# Variants of a nanobody against poly(3-hydroxybutyrate) depolymerase

## The sequences and the site

Target, poly(3-hydroxybutyrate) depolymerase (possibly a single domain of it): MSNIDIHAYHKLSHEEALNAADELSVDLADKFGINYGWEDEVIHFERPGVNGQIEVKDSELRIKANLGFMLMMLKQPIEQEIVRYLREHFGCEFEQV

Starting binder, a 120-residue nanobody: QVQLQESGGGLVQAGGSLRLSCAASGSARKLHSVDWDRQAPGKQRELVATIFPGFFDLYADSVKGRFTISRDNAKNTVYLQMNSLKPEDTAVYYCNAIVRISRGRYEWYWGQGTQVTVSS

The two are predicted to dock like this:
Amino acid sequence: MSNIDIHAYHKLSHEEALNAADELSVDLADKFGINYGWEDEVIHFERPGVNGQIEVKDSELRIKANLGFMLMMLKQPIEQEIVRYLREHFGCEFEQV
Amino acid sequence: QVQLQESGGGLVQAGGSLRLSCAASGSARKLHSVDWDRQAPGKQRELVATIFPGFFDLYADSVKGRFTISRDNAKNTVYLQMNSLKPEDTAVYYCNAIVRISRGRYEWYWGQGTQVTVSS
Repeated sequence: MSNIDIHAYHKLSHEEALNAADELSVDLADKFGINYGWEDEVIHFERPGVNGQIEVKDSELRIKANLGFMLMMLKQPIEQEIVRYLREHFGCEFEQV
Repeated sequence: QVQLQESGGGLVQAGGSLRLSCAASGSARKLHSVDWDRQAPGKQRELVATIFPGFFDLYADSVKGRFTISRDNAKNTVYLQMNSLKPEDTAVYYCNAIVRISRGRYEWYWGQGTQVTVSS
């Protein structure tokens, strides 16, 4: 089973970071047909074969997702879109592991 | 209730072509993204091709260069053009689609399947 775990580091205010998470969620929903909703300061998102969350922290957004076997082709496109969107629109930096 | 209707399956000789169609019925809602899966007897279901709205297409390695996925938004229909067919392509082909219900709300629907049989 595939696994996405991205740490997006930011220098945004807390309010701006919440907005960044919401705007990322809208982008993913529009491109991949993913439902999402807030619970406290965590976004939960899902579609058949994909579920995950975005946790909004003081200096990072942490995006975690699990993909079902049949949707392994989506892992890289989803990861690339998360990184592209957050880097381009919010100036986030990413840790090389 | 939205239902997906596959069509275009059948019997064809190796090297031949078929075009599968996947159309939504029971609603005028636009298909957001569509997957084509297939399942051969005794084998696991596998993803064959995916089309996303205004984004890109994905293909399984086993069909790259032979299959092309496309959509006609006016007919709310997605097609799978299958060329250079091989006996190994014999399977029931399913379309699965995401439909946008409203902003931020999507639902996933499965088709009933259409049989493709490729004879040698």

Residues were numbered sequentially along each chain, not by an antibody scheme. Every structure, contact and change in binding described here was computed by a model; none was measured in an experiment.

The site on the target combined greasy and charged surface. Helical residues A29, D30, K31 and F32 led into a loop at G33 and I34, then into a strand at N35 and Y36. M70, L71, M73, L74 and P77 formed a hydrophobic patch, while D22, E23, E46 and R47 supplied charge.

In the starting model, the binder's CDR2 residues F52, F55, F56 and L58 covered F32, K31 and the hydrophobic patch. In CDR1, the side chain of H32 hydrogen-bonded to the backbone of D30. In CDR3, I98 sat against G33, Y106 reached A29, D30, G33 and N35, and W108 lay on P48.

## The centre of CDR3

The first variant carried Y106D, and its predicted affinity was lower than that of the starting design. Y106 had packed against the target's A29 and G33, its side chain had hydrogen-bonded to D30, and its backbone had bonded to N35. The model could not place D106 reliably. A likely reason is charge: aspartate would have brought a second negative group towards D30 while giving up the aromatic ring. The starting design remained the best design so far.

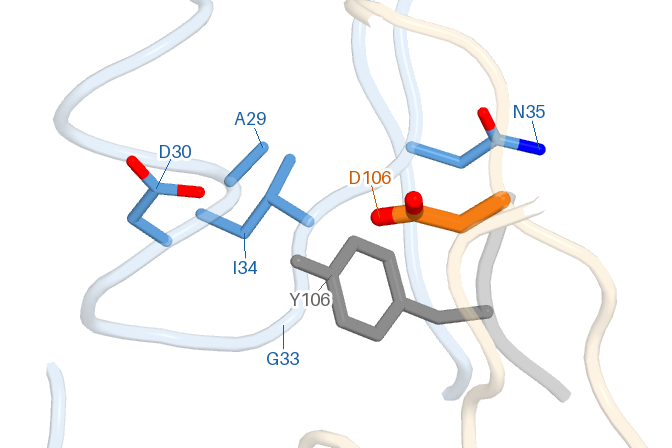
Close-up of Y106D beside target residues A29, D30, G33, I34 and N35, with the old side chain in gray, the new one in orange and the target in blue. Throughout, dashed lines are the polar contacts of just the one model drawn; only those that persist from model to model count as bonds in the text.

## CDR1 and its partners in CDR2 and CDR3

The next variant paired H32Q with Y106K, and it too ranked worse in the model. Neither new residue had a dependable position, so its contacts could not be read. Lysine carries a charge that could suit D30, but it lacks tyrosine's ring, which may have mattered beside A29 and G33. The share due to H32Q could not be separated, and neither edit was kept.

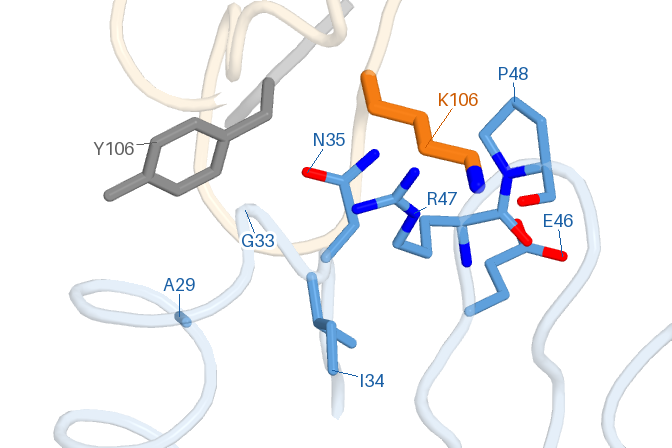
Close-up of Y106K, with the variant laid onto the earlier design's pose, near target residues A29, G33, I34, N35, E46, R47 and P48.

H32F and L58I were then tried together on the starting design. Predicted affinity was again lower. H32 had bonded to the backbone of the target's D30, and L58 had packed on M73 and P77. Phenylalanine cannot make a side-chain hydrogen bond, which may have counted against it, but the interface was not modelled confidently and the two edits were not tested apart. Both were dropped.

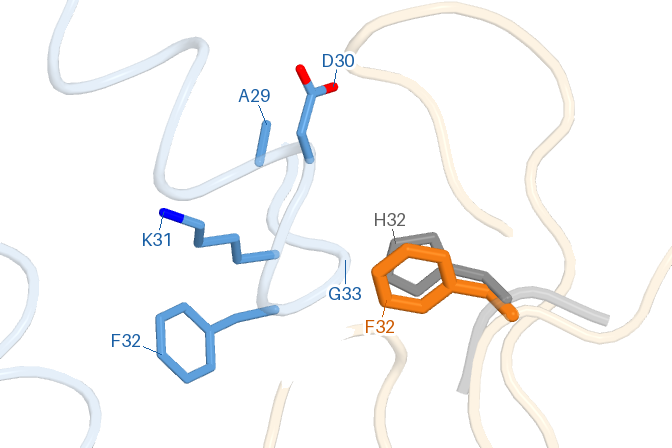
Close-up of H32F near target residues A29, D30, K31, F32 and G33.

The following variant combined H32L with G104H, and its predicted affinity was far higher. L32 lost the hydrogen bond to D30 and kept only slight contact there. In CDR3, G104 had made little contact with the target's N35 and Y36, whereas H104 hydrogen-bonded to D22 and Y36 and packed on V26. The whole binder also shifted: S33 bonded to the backbone of G33, and L47 and L58 gained contacts with L71 and L74, while D37 and R45 left M70. Histidine probably helped by supplying a polar side chain where glycine had none, although the shift and the paired edit prevent a firm assignment. Both edits were carried forward in the new best design so far.

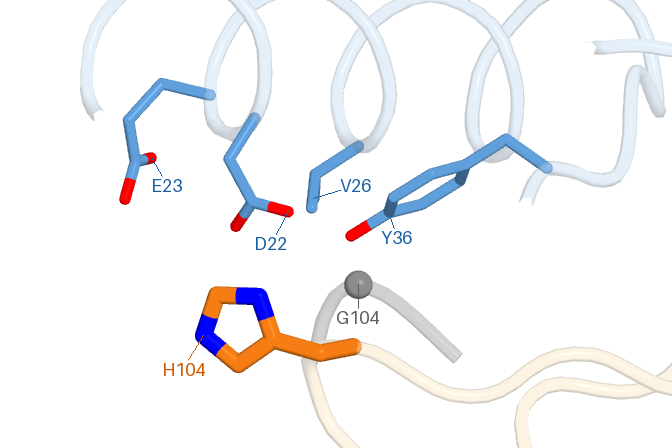
Close-up of G104H, with the old binder laid onto the new pose, near target residues D22, E23, V26 and Y36.

## The aromatic pocket under CDR3

I98F and Y106F were introduced together, and the variant ranked better in the model. F98 kept I98's contacts with the target's G33 and N35 and added A29. F106 gave up the side-chain hydrogen bond to D30 but still packed on A29 and D30, gained V26, and kept its backbone bond to N35. The wider nonpolar contact plausibly outweighed the lost hydrogen bond, though the pair was not separated. Both phenylalanines were carried forward.

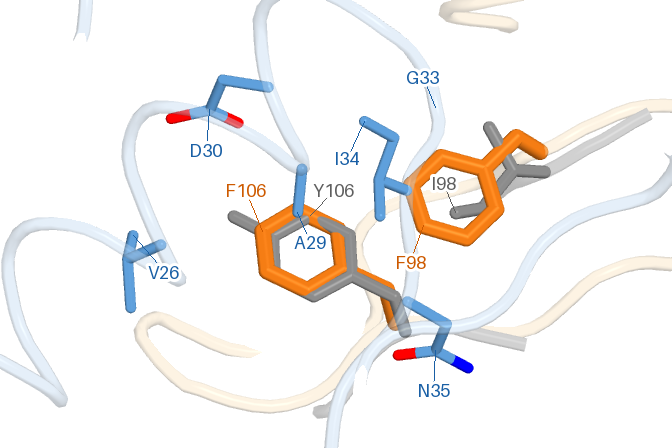
Close-up of Y106F and I98F near target residues V26, A29, D30, G33, I34 and N35.

A variant with F55L and F98R came next, and its predicted affinity was far lower. F55 had packed on the target's F32, and F98 on A29, G33 and N35; neither replacement was placed with confidence. Arginine would have put a charge where an aromatic ring had sat among largely uncharged residues, a plausible cost. F55L may have contributed as well. The best design so far was unchanged.

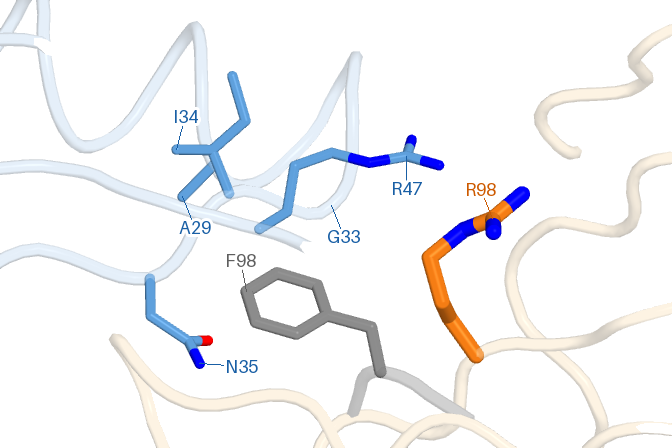
Close-up of F98R near target residues A29, G33, I34, N35 and R47.

## CDR1 and CDR2 over the helix and the hydrophobic patch

S33A was tried alone in CDR1, and predicted affinity was higher. This was not obvious from the contacts: S33 had hydrogen-bonded to the backbone of the target's G33, while A33 made only light contact with F32, G33 and R47. Perhaps the small nonpolar side chain was easier to bury, but the modelled contacts do not show why it gained. A33 was carried forward.

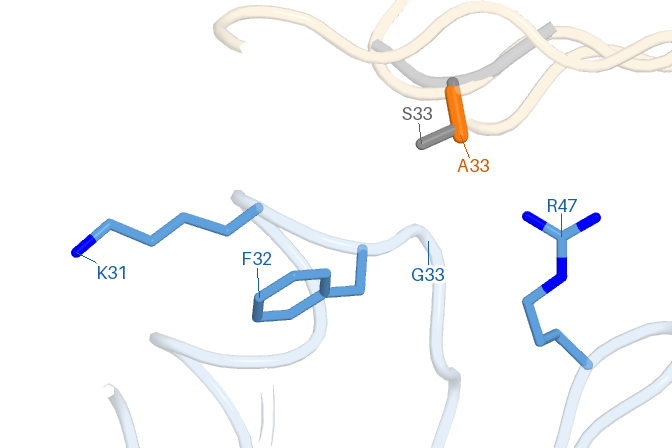
Close-up of S33A near target residues K31, F32, G33 and R47.

In CDR2, F52W was combined with Y59F, and the variant ranked far worse in the model. F52 had packed on the target's F32 and L74, while Y59 had only brushed M70. Neither replacement settled into a trustworthy position. Tryptophan is also aromatic but larger, so crowding at position 52 is one possible explanation; Y59F leaves it unproven. Neither edit was kept.

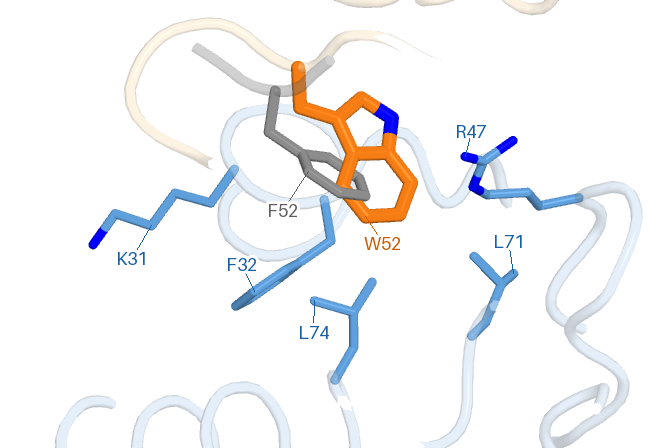
Close-up of F52W near target residues K31, F32, R47, L71 and L74.

L32V and D35E followed in CDR1, with predicted affinity far lower. Locally, little seemed wrong: V32 packed on the target's D30, E35 preserved D35's salt bridge with R47, and K30 formed a new salt bridge with D30. Elsewhere, L47 and L58 lost contact with L71, and F55 lost L74. The added length of glutamate may have disturbed the fit, but the edits were not isolated. L32 and D35 stayed.

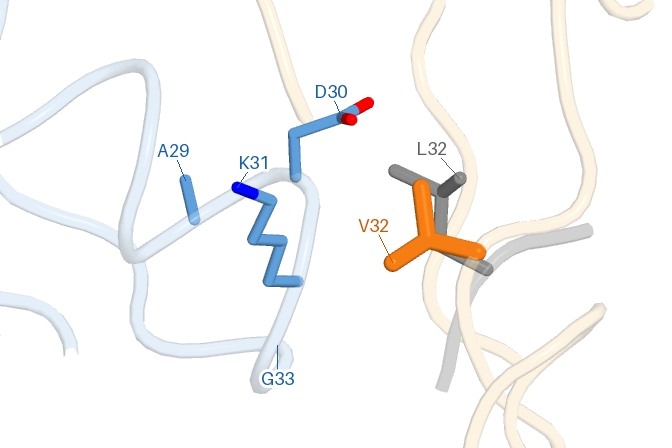
Close-up of L32V near target residues A29, D30, K31 and G33.

L58V was tested alone, and predicted affinity was essentially unchanged. L58 had packed on the target's L71, M73 and L74; V58 packed on M70 and M73, and neighbouring A60 regained M70. One nonpolar side chain had replaced another, and the exchanged contacts appeared to balance. The edit was not carried forward, so L58 remained.

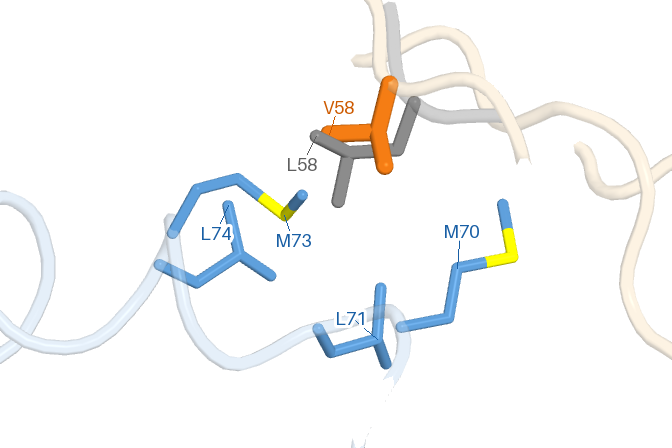
Close-up of L58V near target residues M70, L71, M73 and L74.

## Positions 98 and 106 in the pocket

F52Y and F106R were tried as a pair, and the variant ranked far worse in the model. F52 had packed on the target's F32 and L74, and F106 on V26, A29 and D30. Neither new side chain could be located securely. Arginine's charge might have suited D30, but it also replaced an aromatic ring beside V26 and A29. The separate effects remained unknown, and both edits were dropped.

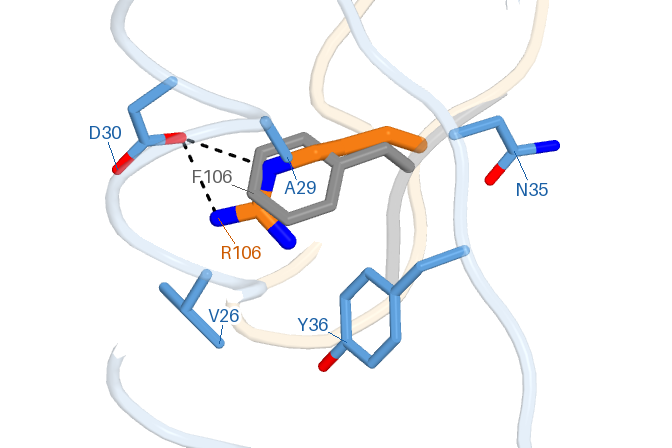
Close-up of F106R near target residues V26, A29, D30, N35 and Y36.

F98W was a single edit, and its predicted affinity was far lower. W98 kept the target contacts of F98, added I34, and hydrogen-bonded to the backbone of A29. Other parts of the interface loosened: L47 lost L71, F55 lost L74, and the backbone of F106 lost its bond to N35. The larger side chain may have gained local contact at the expense of the overall fit. F98 was retained.

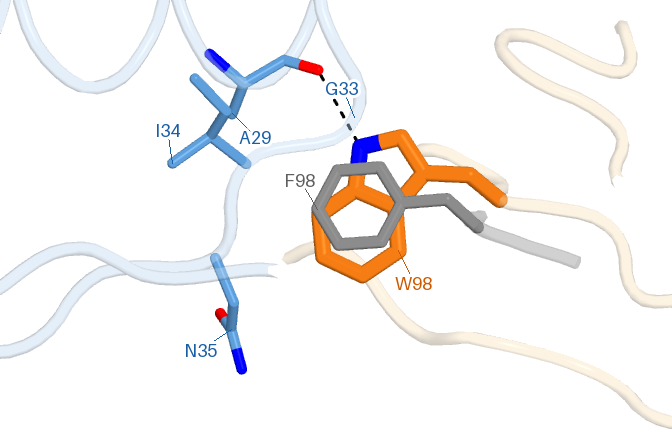
Close-up of F98W near target residues A29, G33, I34 and N35.

F106V, also a single edit, gave far lower predicted affinity. F106 had packed on the target's V26, A29 and D30 and bonded through its backbone to N35; V106 only grazed N35. F55, L58 and H104 each lost a contact too, while F98 gained I34. Valine is nonpolar but smaller and not aromatic, so it probably left the pocket poorly filled. F106 stayed in the best design so far.

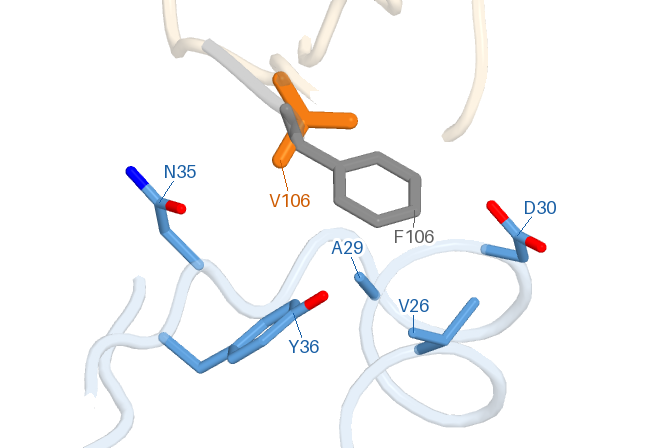
Close-up of F106V near target residues V26, A29, D30, N35 and Y36.

F56L and F106L were then combined, and the model ranked the variant far worse. L56 lost F56's hold on the target's L74 and P77. L106 kept the backbone bond to N35 but lost its packing on V26, A29 and D30, and H104 lost both D22 and V26. Leucine offers no aromatic ring at either position, a likely weakness, though their shares could not be divided. Neither edit was kept.

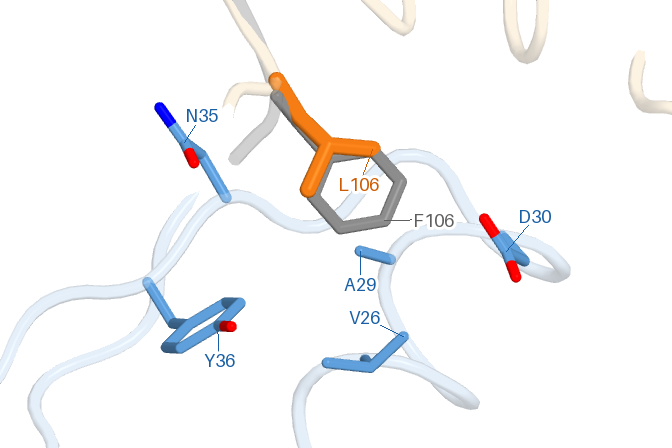
Close-up of F106L near target residues V26, A29, D30, N35 and Y36.

## CDR2 and the outer end of CDR3

L58G and Y59V were introduced side by side in CDR2, and predicted affinity was far lower. L58 had packed on the target's L71, M73 and L74, while Y59 had lain only lightly against M70. The variant's interface could not be modelled with confidence. Glycine has no side chain to cover the hydrophobic patch, which probably hurt, although Y59V changed at the same time. Both original residues stayed.

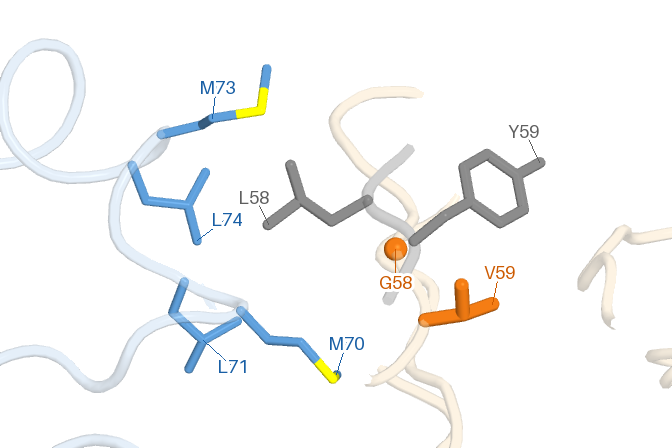
Close-up of L58G and Y59V near target residues M70, L71, M73 and L74.

G54D in CDR2 was joined by W108R in CDR3, and the variant ranked better in the model. Position 54 had no lasting target contact before or after. W108 had packed on the target's G33, R47 and P48; R108 kept the side-chain hydrogen bond to the backbone of G33 and the packing on P48, but placed its positive charge close to that of R47. F98 gained I34, while F55 and F56 lost L74. These contacts do not account for the improvement, nor show which edit produced it. Both were carried forward.

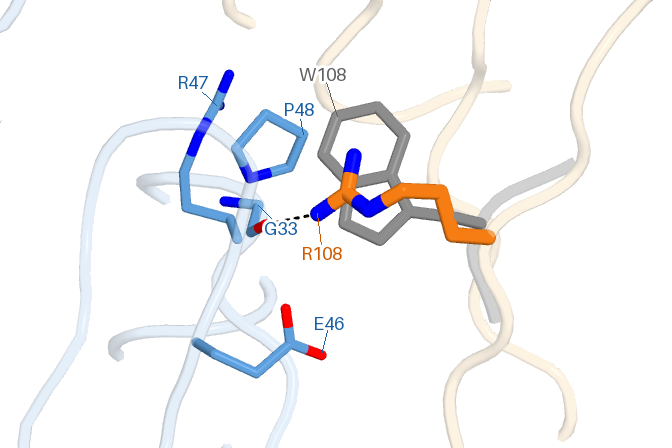
Close-up of W108R near target residues G33, E46, R47 and P48.

F52Y and R108L formed the next pair, and predicted affinity was far lower. Y52 kept F52's packing on the target's F32 and L74. L108, by contrast, had no lasting contact, losing both the hydrogen bond to G33 and the packing on P48. Leucine cannot make that side-chain hydrogen bond, a plausible part of the loss, but the added hydroxyl of Y52 could not be excluded. F52 and R108 were retained.

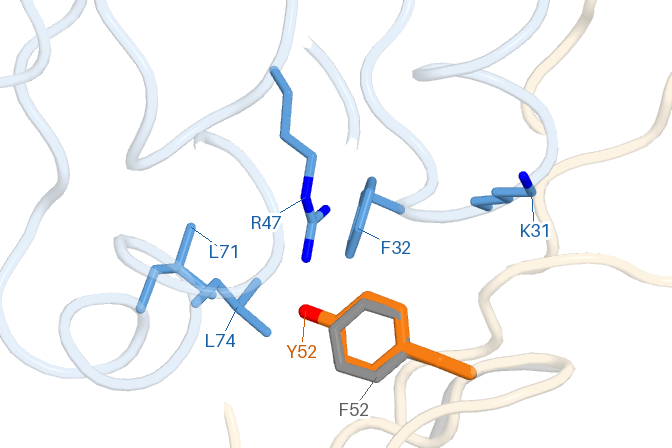
Close-up of F52Y near target residues K31, F32, R47, L71 and L74.

R103N was tested alone, and the model ranked it about level with the best design so far. R103 had formed a salt bridge with the target's E23; N103, being uncharged, could not, and it touched V26 only lightly. The salt bridge therefore seemed to add little to predicted affinity. The edit was not carried forward.

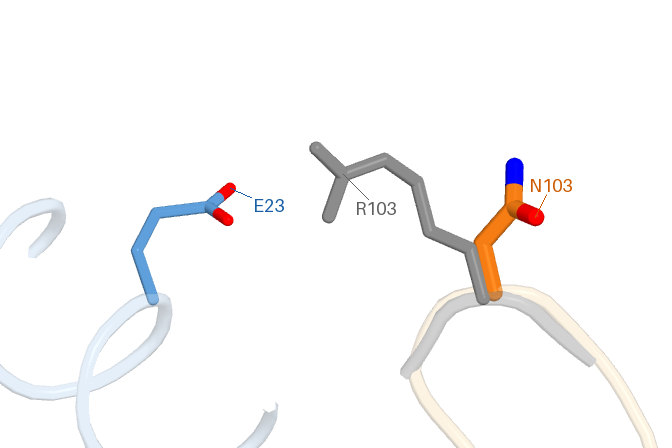
Close-up of R103N near target residue E23.

## The complete design

The best design overall was the one that entered this last comparison, with H32L, S33A, G54D, I98F, G104H, Y106F and W108R. Its predicted affinity was far higher than that of the starting design, and its interface was modelled with confidence.

QVQLQESGGGLVQAGGSLRLSCAASGSARKLLAVDWDRQAPGKQRELVATIFPDFFDLYADSVKGRFTISRDNAKNTVYLQMNSLKPEDTAVYYCNAFVRISRHRFERYWGQGTQVTVSS

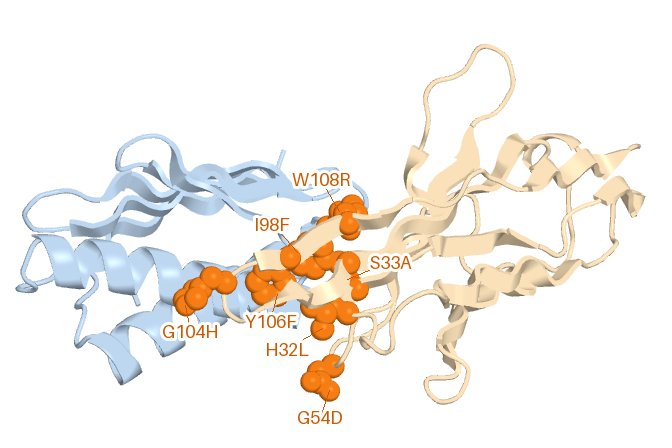
The whole final complex, with the target in pale blue, the binder in pale orange and the side chains that differ from the start as orange spheres.

## What this target wants from a binder

The predictions favored aromatic side chains at the centre of CDR3. At position 106, phenylalanine served best beside the target's V26, A29 and D30. Valine failed there on its own, aspartate ranked worse even against the starting tyrosine, and lysine, arginine and leucine did poorly in pairs. At position 98, phenylalanine appeared to suit A29, G33 and N35; tryptophan alone was far worse, so more bulk was no advantage.

CDR2 was favored as a nonpolar cover for F32 and the L71, M73 and L74 patch. F52, F55 and F56 were best left alone, although their replacements were only tested in company. Position 58 tolerated leucine or valine, while the poor result with glycine came alongside a second edit.

Near D22 and Y36, a polar side chain such as H104 looked useful, with the caution that it arrived together with H32L. Alanine at position 33 was favored on its own evidence. D35 kept a salt bridge with R47 and is a sensible residue to preserve, while R103's bridge to E23 appeared dispensable. R108 was favored over tryptophan only in combination with G54D, for reasons the contacts leave open.

Above all, the predictions advise against putting charge into the pocket at 98 and 106, shrinking the ring at 106, or enlarging the one at 98. They also show that a new local contact is not enough: several variants gained one and still ranked far worse as packing loosened elsewhere.